# Shaping an antibody Fv around the arginine of a nuclease-like domain

An arginine sits on a strand near the target's N-terminus, where the starting antibody meets it with both a backbone hydrogen bond and salt bridges. The target is a Phage-Barnase-EndoU-ColicinE5/D-RelE like nuclease 3 domain-containing protein from Alphaproteobacteria. All structures and binding effects described here are predicted by computation, and none is measured.

Target sequence: MKNKRKSFRIGPLPAALINRALDTELEVADVWVSKACHQHIADDHPDDYPLIMANLIDILRSPTYAGQDARHGGAFYLVKRVEPGVQNRDFALVVIALEVSQHGTYNVRTAYTIKQQDVDSRRLNGALKVLF

Starting Fv: VH: EVQLQESGPSLVKPSQTLSLTCSVTGDDIDTDYRSWIRKFPGNKLEYMGYIDPFGGTYYHPSLKSRISITRDTSKNQYYLQLNSVTTEDTATYYCASYGPEVWGAGTTVTVSS VL: DIVLTQSPATLSVTPGDSVSLSCRASQSVGILLHWYQQKSHESPRLLIKYAKKRMSGIPSRFSGSGSGTDFTLSINSVETEDFGMYFCQQENGYLLTFGGGTKLEIK

Predicted structure:
Amino acid sequence: MKNKRKSFRIGPLPAALINRALDTELEVADVWVSKACHQHIADDHPDDYPLIMANLIDILRSPTYAGQDARHGGAFYLVKRVEPGVQNRDFALVVIALEVSQHGTYNVRTAYTIKQQDVDSRRLNGALKVLF
Amino acid sequence: EVQLQESGPSLVKPSQTLSLTCSVTGDDIDTDYRSWIRKFPGNKLEYMGYIDPFGGTYYHPSLKSRISITRDTSKNQYYLQLNSVTTEDTATYYCASYGPEVWGAGTTVTVSS
Amino acid sequence: DIVLTQSPATLSVTPGDSVSLSCRASQSVGILLHWYQQKSHESPRLLIKYAKKRMSGIPSRFSGSGSGTDFTLSINSVETEDFGMYFCQQENGYLLTFGGGTKLEIK
């Protein structure tokens, strides 16, 4: 029962959509959650964990927003509304490392939920871009 | 090194249910997408469907009323069920992992009276 | 449904010839198109991923090109071991599909 958190593949990054919105030069490659990252989300975001895991594939396949934060260089994030928010947190945010690994794959750094207010604030200050 | 092996009957009668097993070694089956693909006489391939790491399934529309893909993570196996088979379901059936990059050896199933 | 149309259906060549195999998608798949080879009595083998990325262990005589709806697999100087079926496959969206295949056979 303990330590049943495994690495897993989510699927290909929607690189063209992200590049258009964030003016990046990402290549298409598979996105993974490492065992350590999986455990990190469970430990640091326990209230979010079930909702995040249930939606990870959909967030990757059809994200609504993408963003970067200059203070967190080396990563970008994808945001999508999720089915009924936990504690008024109606959006999932998934942070992905910008650099591919030696195996040519992207790694998730973390994931958690945010409120509509957090989305609106990032939209207003230009940190969050619409992907379609 | 990930390996996949199909098992099940080689002959099934029309209207019966075709049931196949894919045994996976070298990886836990819930770390990746696990697929069923078949090759018809005449060398046509059909991507029948897959089960994702979280147990979600996706099926070819032409099969959606008849197909079921399930898994047992404790046995590291995943399964194909295809209901109400006809002679047109005669094919070589493959299990495969994402891409797909890794394929089983295939098992030939004949649907015949 | 995204339909992949491969042409020609059969290509008869002599070893040493160079050939091109076509795959056309009914709507754009971006670069999410893959190429497979299946020799007689073998399982399919992934040759090219994401239109152009040759997989490890695949000879350099194989190359892929294209994006959107039009894709090509090229084989420079066909060897006797290359005869068999070639399939394209798209993964744009939740539903994955194969093309109808091209048979590469000895003249």

Residues are numbered sequentially along each chain, not by an antibody scheme. The arginine is target Arg9, which pairs with heavy-chain Asp32 and Glu101 while its backbone bonds to that of heavy-chain Thr31. On the same stretch of the target, Ile10 meets heavy-chain Tyr33, and Phe8 meets heavy-chain Pro53 and Phe54. The light chain reaches target Pro12, Val28 and Asp30, along with the helical Asp58 and Arg61.

## Light-chain E91Q

Q: What happens when light-chain Glu91, in CDR-L3, loses its charge through E91Q?

A: The mutation is predicted to strengthen binding greatly, and this becomes the best design so far. Glutamate and glutamine both only graze target Pro12, while light-chain Lys53 gains a hydrogen bond to the backbone of target Val28. A carboxylate is costly to shield from water without a partner, so a neutral amide may sit more comfortably beside the proline. The direct contacts alone do not account for so large a gain.

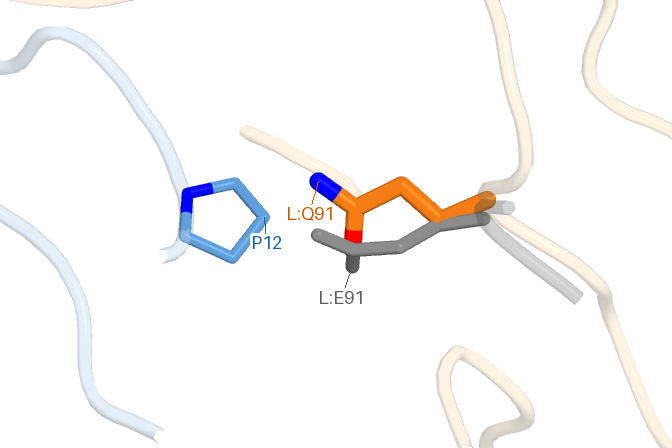
Light-chain E91Q beside target Pro12, with the old side chain in gray, the new one in orange and the target in blue. The close-ups each come from a single predicted structure, whose polar contacts are dashed; only those that persist from model to model count as bonds in the text.

## Light-chain N92L

Q: What does N92L do at the next light-chain position?

A: The design is about level by the score, so Asn92 stays. Neither asparagine nor leucine makes a lasting contact with the target, and the added hydrophobic surface apparently has nothing to pack against.

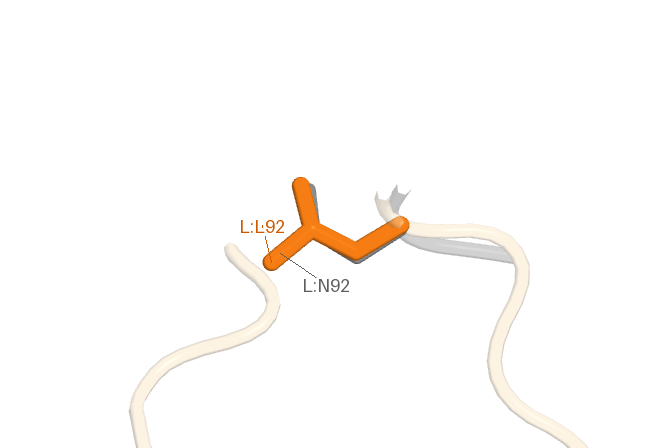
Light-chain N92L, with no target residue near enough to be drawn.

## Heavy-chain D30E/F54L

Q: How does heavy-chain D30E/F54L fare, lengthening an acid in CDR-H1 and replacing a ring in CDR-H2?

A: It is superior by the score, and both mutations join the best design so far. Heavy-chain Asp30 forms a salt bridge with target Lys6, whereas Glu30 merely brushes target Lys6, Ser7 and Phe8. Heavy-chain Leu54 lies against target Phe8, Met53 and Ile57, just as the phenylalanine does.

Evidently this hydrophobic patch does not require an aromatic partner. The contacts offer no clear reason for the gain, and neither mutation can be credited separately.

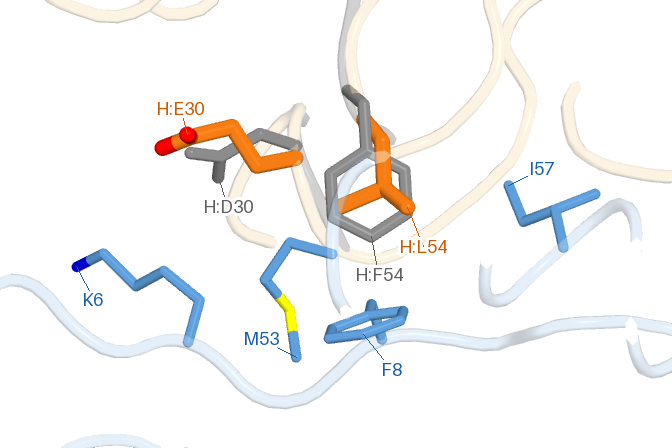
Heavy-chain D30E/F54L with target Lys6, Phe8, Met53 and Ile57.

## Heavy-chain T31Y

Q: What follows if heavy-chain T31Y places a large ring in CDR-H1?

A: Binding is predicted to weaken sharply, and Thr31 is retained. Both side chains rest on target Ser7, and both residues keep the backbone hydrogen bond with target Arg9, so the contacts leave the loss unexplained. One possibility is that tyrosine is too bulky where the two backbones run so close.

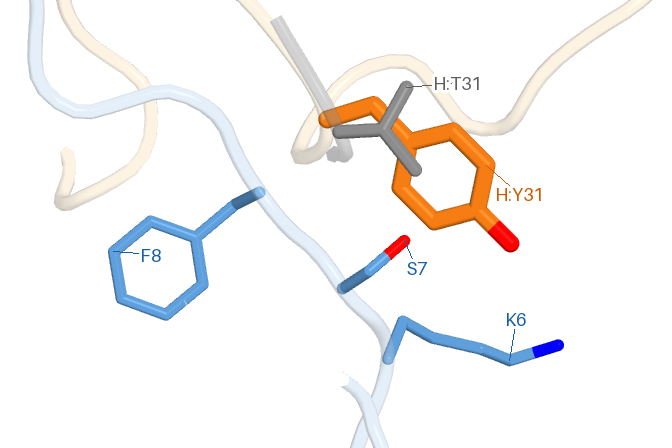
Heavy-chain T31Y near target Lys6, Ser7 and Phe8.

## Heavy-chain P53M

Q: How does CDR-H2 respond when heavy-chain P53M swaps a rigid residue for a long, flexible one?

A: The design is far inferior by the score and is set aside. Proline packs against target Phe8, and methionine reaches both Phe8 and target Ile57. However, heavy-chain Leu54 loses its hold on those same residues, and heavy-chain Tyr98 parts from target Gly11. Methionine seems to displace its neighbor, and the loop may also miss the shape that proline imposes.

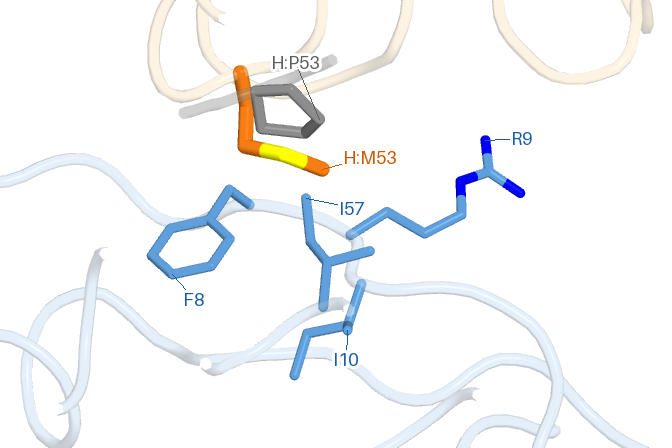
Heavy-chain P53M with target Phe8, Arg9, Ile10 and Ile57.

## Heavy-chain Y33Q/light-chain Y50L

Q: What comes of replacing a tyrosine on each chain, with heavy-chain Y33Q/light-chain Y50L?

A: Predicted binding weakens greatly, and neither mutation is kept. In the best design so far, heavy-chain Tyr33 packs against target Ile10 and hydrogen-bonds to its backbone. Light-chain Tyr50, in CDR-L2, covers target Pro12, Val28 and Asp30 and hydrogen-bonds to that aspartate. The variant cannot be placed reliably on the target, so its new contacts are unknown, and this design alone cannot apportion the loss.

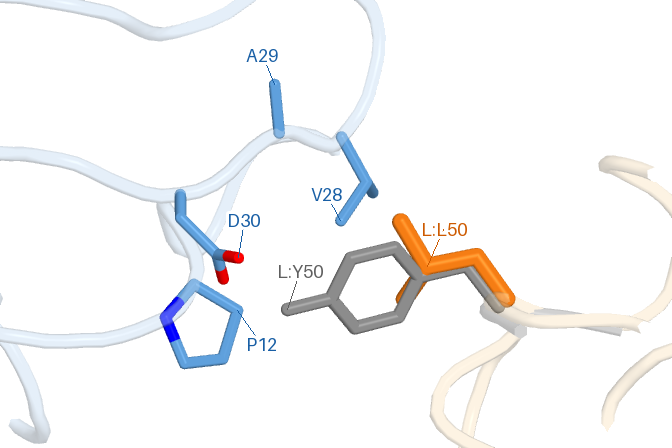
Light-chain Y50L near target Pro12, Val28, Ala29 and Asp30, with the variant overlaid on the earlier design's pose.

## Light-chain Y50L

Q: And what does light-chain Y50L do by itself?

A: Predicted binding is essentially unchanged, so Tyr50 remains. Leucine keeps only the packing on target Val28 and cannot supply the hydrogen bond to target Asp30. Heavy-chain Glu101 loses its salt bridge with target Arg9, but two like-charge encounters also disappear: Glu101 with target Asp30, and light-chain Lys49 with target Arg9. These changes may offset one another.

The result points to heavy-chain Y33Q as the likely problem in the paired design, although the two mutations could be harmful only together.

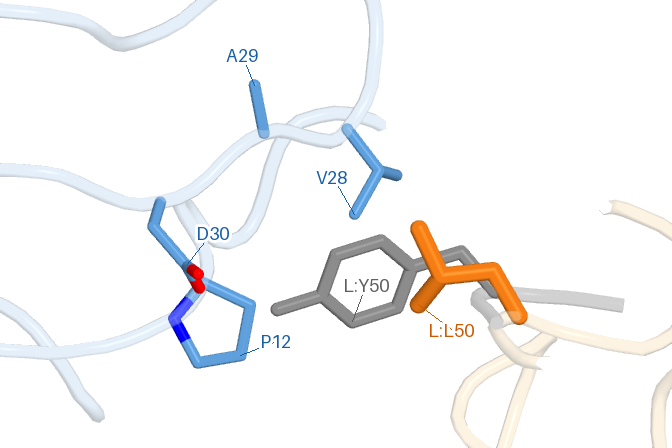
Light-chain Y50L with target Pro12, Val28, Ala29 and Asp30.

## Heavy-chain T31S

Q: What if heavy-chain Thr31 gives up its methyl group through T31S?

A: By the score there is little difference, and threonine stays. Serine trades packing on target Ser7 for a hydrogen bond to that residue's backbone, while the backbone bond with target Arg9 persists. Taken with T31Y, this suggests that the position accepts either small hydroxyl side chain but has trouble with bulk.

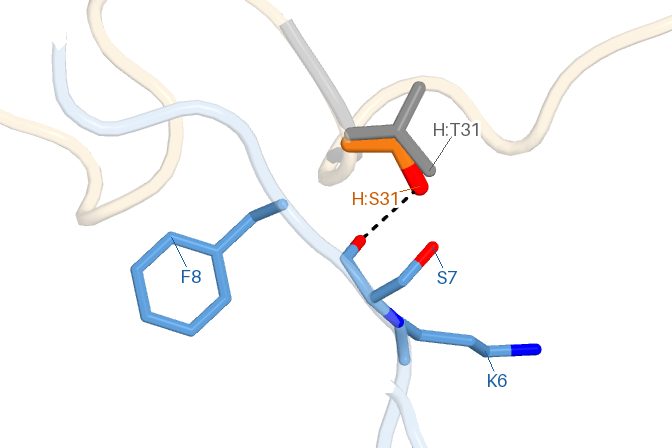
Heavy-chain T31S beside target Lys6, Ser7 and Phe8.

## Heavy-chain L54D

Q: What is the effect of bringing a charge into CDR-H2 with heavy-chain L54D?

A: The mutation is predicted to weaken binding substantially, and Leu54 is kept. Aspartate finds a salt bridge with target Arg5 but abandons the packing on target Phe8, Met53 and Ile57. Heavy-chain Tyr98 also loses contact with target Gly11. Since phenylalanine and leucine both cover this patch, the likely lesson is that an ion pair at its edge cannot repay the loss of hydrophobic burial.

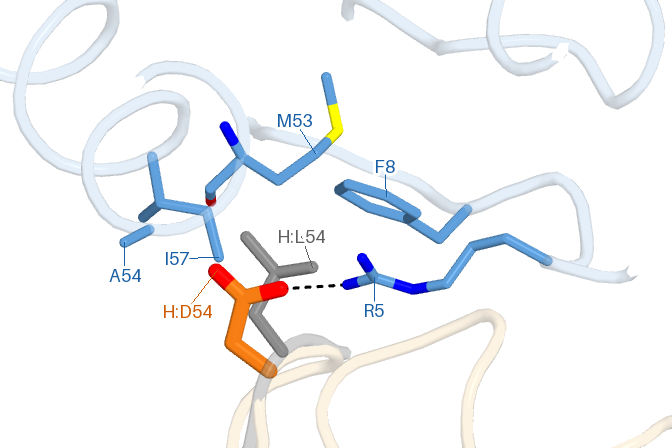
Heavy-chain L54D with target Arg5, Phe8, Met53, Ala54 and Ile57.

## Heavy-chain G99L

Q: How does the design fare when heavy-chain G99L adds a side chain in CDR-H3?

A: It is superior by the score and takes over as the best design so far. The contacts do not show why, since neither glycine nor leucine touches the target consistently. In fact, heavy-chain Tyr98 loses its packing on target Gly11, and light-chain Lys53 loses its hydrogen bond to target Val28. Leucine might restrict the loop's flexibility or improve packing within the antibody.

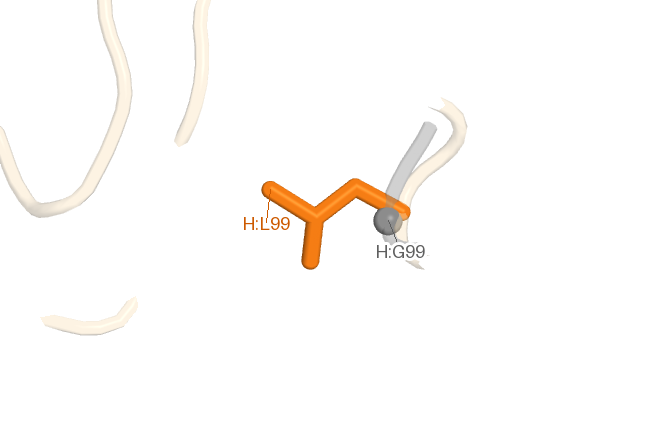
Heavy-chain G99L, with no target residue within drawing range.

## Light-chain L32Y

Q: What does a ring contribute in CDR-L1, through light-chain L32Y?

A: Predicted binding holds about steady, and the mutation is not carried forward. Tyrosine packs on target Pro12 as leucine does and adds a hydrogen bond to the backbone of target Leu13. Light-chain Lys53 regains its bond to target Val28, but light-chain Gln91 loses its packing on Pro12. The gains and the loss may cancel, or these hydrogen bonds may simply be worth little.

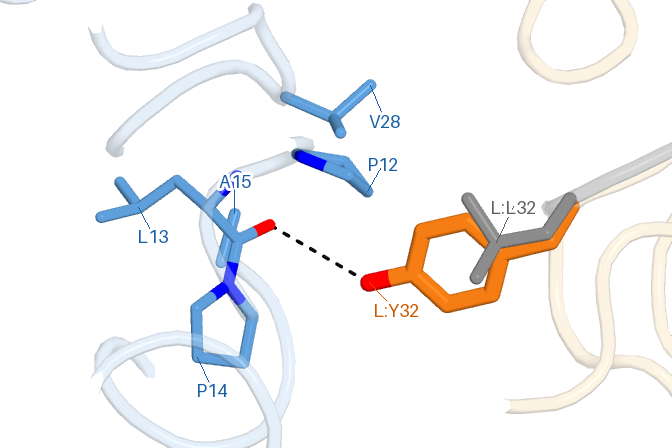
Light-chain L32Y with target Pro12, Leu13, Pro14, Ala15 and Val28.

## Heavy-chain D32V/light-chain I31Q

Q: What happens when heavy-chain D32V/light-chain I31Q makes CDR-H1 less polar and CDR-L1 more so?

A: The pair is markedly inferior by the score, and both mutations are dropped. Valine still packs against target Arg9 but cannot form the aspartate's salt bridge. Glutamine touches target Val28 as isoleucine does, though an amide is a less natural match for valine. Heavy-chain Thr31 also comes away from target Ser7.

Heavy-chain Tyr98 regains target Gly11 and light-chain Lys53 bonds to target Val28, evidently without compensating. The missing salt bridge is a plausible cause, but neither mutation is tested alone.

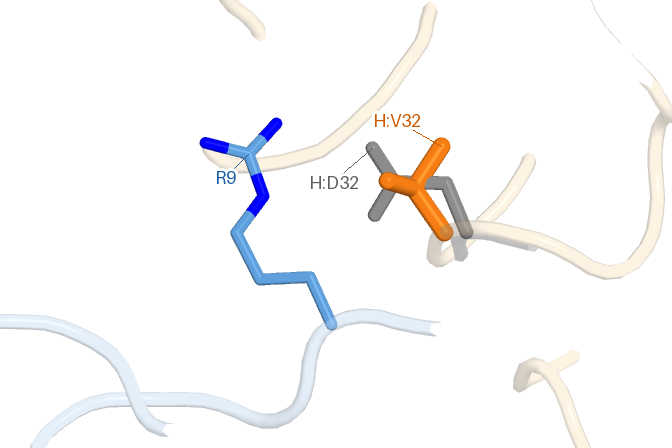
Heavy-chain D32V beside target Arg9.

## Heavy-chain T31Y/P53I

Q: How does heavy-chain T31Y/P53I behave, with larger residues in both CDR-H1 and CDR-H2?

A: A large weakening of binding is predicted, so Thr31 and Pro53 stay. Tyrosine now packs on target Lys6 and Phe8 and hydrogen-bonds to the backbone of target Lys4, but the backbone bond to target Arg9 is gone. Heavy-chain Asp32 no longer packs on that arginine either.

Isoleucine touches target Phe8 and Ile57, while heavy-chain Leu54 leaves Phe8 and picks up target Ala54, a displacement reminiscent of P53M. Because T31Y already fares poorly alone, the share due to P53I is uncertain.

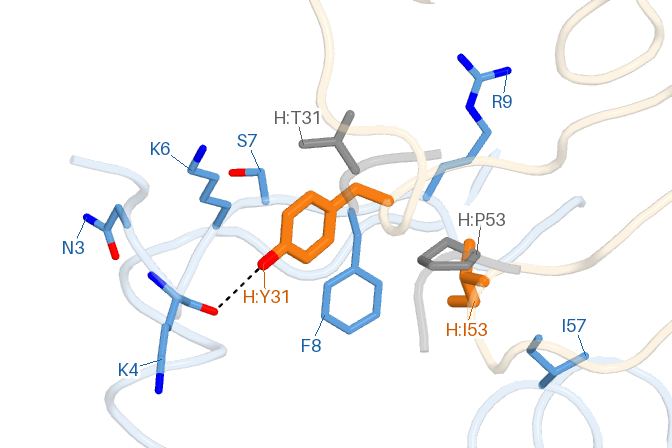
Heavy-chain T31Y/P53I with target Asn3, Lys4, Lys6, Ser7, Phe8, Arg9 and Ile57.

## Light-chain Y94T

Q: What does light-chain Y94T do where CDR-L3 meets the target's helical surface?

A: The two designs are comparable by the score, and Tyr94 is retained. Tyrosine hydrogen-bonds to target Asp58 and packs against target Arg61, whereas the shorter threonine only skims Arg61. These contacts appear to contribute little, perhaps because water serves the charged side chains about as well.

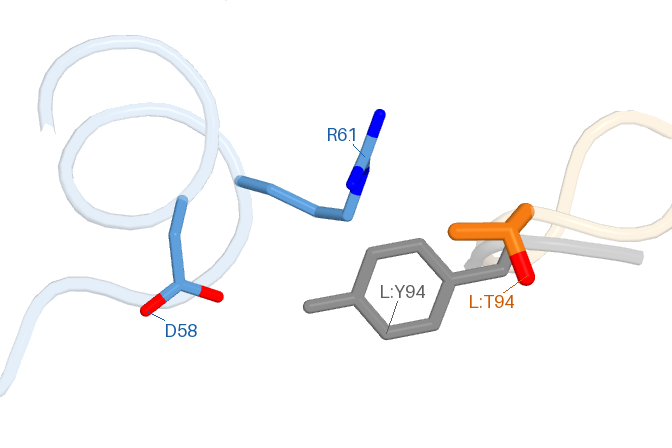
Light-chain Y94T with target Asp58 and Arg61.

## The resulting design

The best design overall carries heavy-chain D30E/F54L/G99L and light-chain E91Q. It is far superior to the starting Fv by the score, and its interface is predicted with confidence.

Final Fv: VH: EVQLQESGPSLVKPSQTLSLTCSVTGDDIETDYRSWIRKFPGNKLEYMGYIDPLGGTYYHPSLKSRISITRDTSKNQYYLQLNSVTTEDTATYYCASYLPEVWGAGTTVTVSS VL: DIVLTQSPATLSVTPGDSVSLSCRASQSVGILLHWYQQKSHESPRLLIKYAKKRMSGIPSRFSGSGSGTDFTLSINSVETEDFGMYFCQQQNGYLLTFGGGTKLEIK

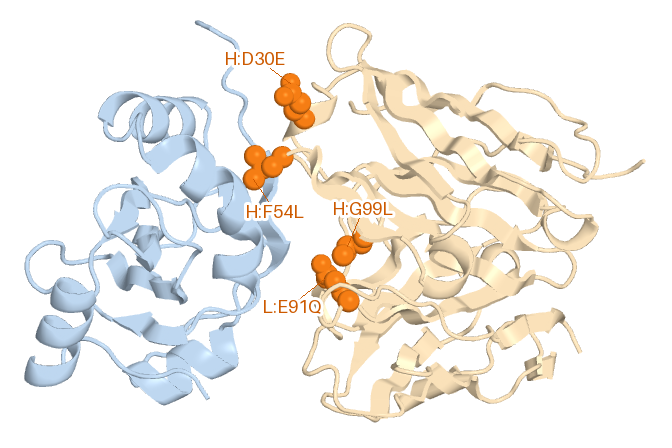
The whole final complex, with the target in pale blue, the binder in pale orange and the side chains that differ from the start as orange spheres.

## What this target wants from a binder

The predictions favor a close fit along the target strand at Phe8, Arg9 and Ile10. Heavy-chain position 31 does best with a small residue, threonine or serine, that preserves the backbone bond to Arg9. An acid at heavy-chain 32 and tyrosine at heavy-chain 33 also seem worth keeping, though that evidence comes from paired mutations.

For the patch formed by target Phe8, Met53 and Ile57, the models prefer proline at heavy-chain 53 and a hydrophobic residue such as leucine at heavy-chain 54. They also favor neutral glutamine at light-chain 91, beside target Pro12, and leucine over glycine at heavy-chain 99. Light-chain positions 32, 50, 92 and 94 each tolerate the replacement tried.

The predictions argue against bulk at heavy-chain 31, crowding from heavy-chain 53 and an acid at heavy-chain 54. In these models, a new hydrogen bond or salt bridge at the margin does not make up for disturbing the strand or uncovering the hydrophobic patch.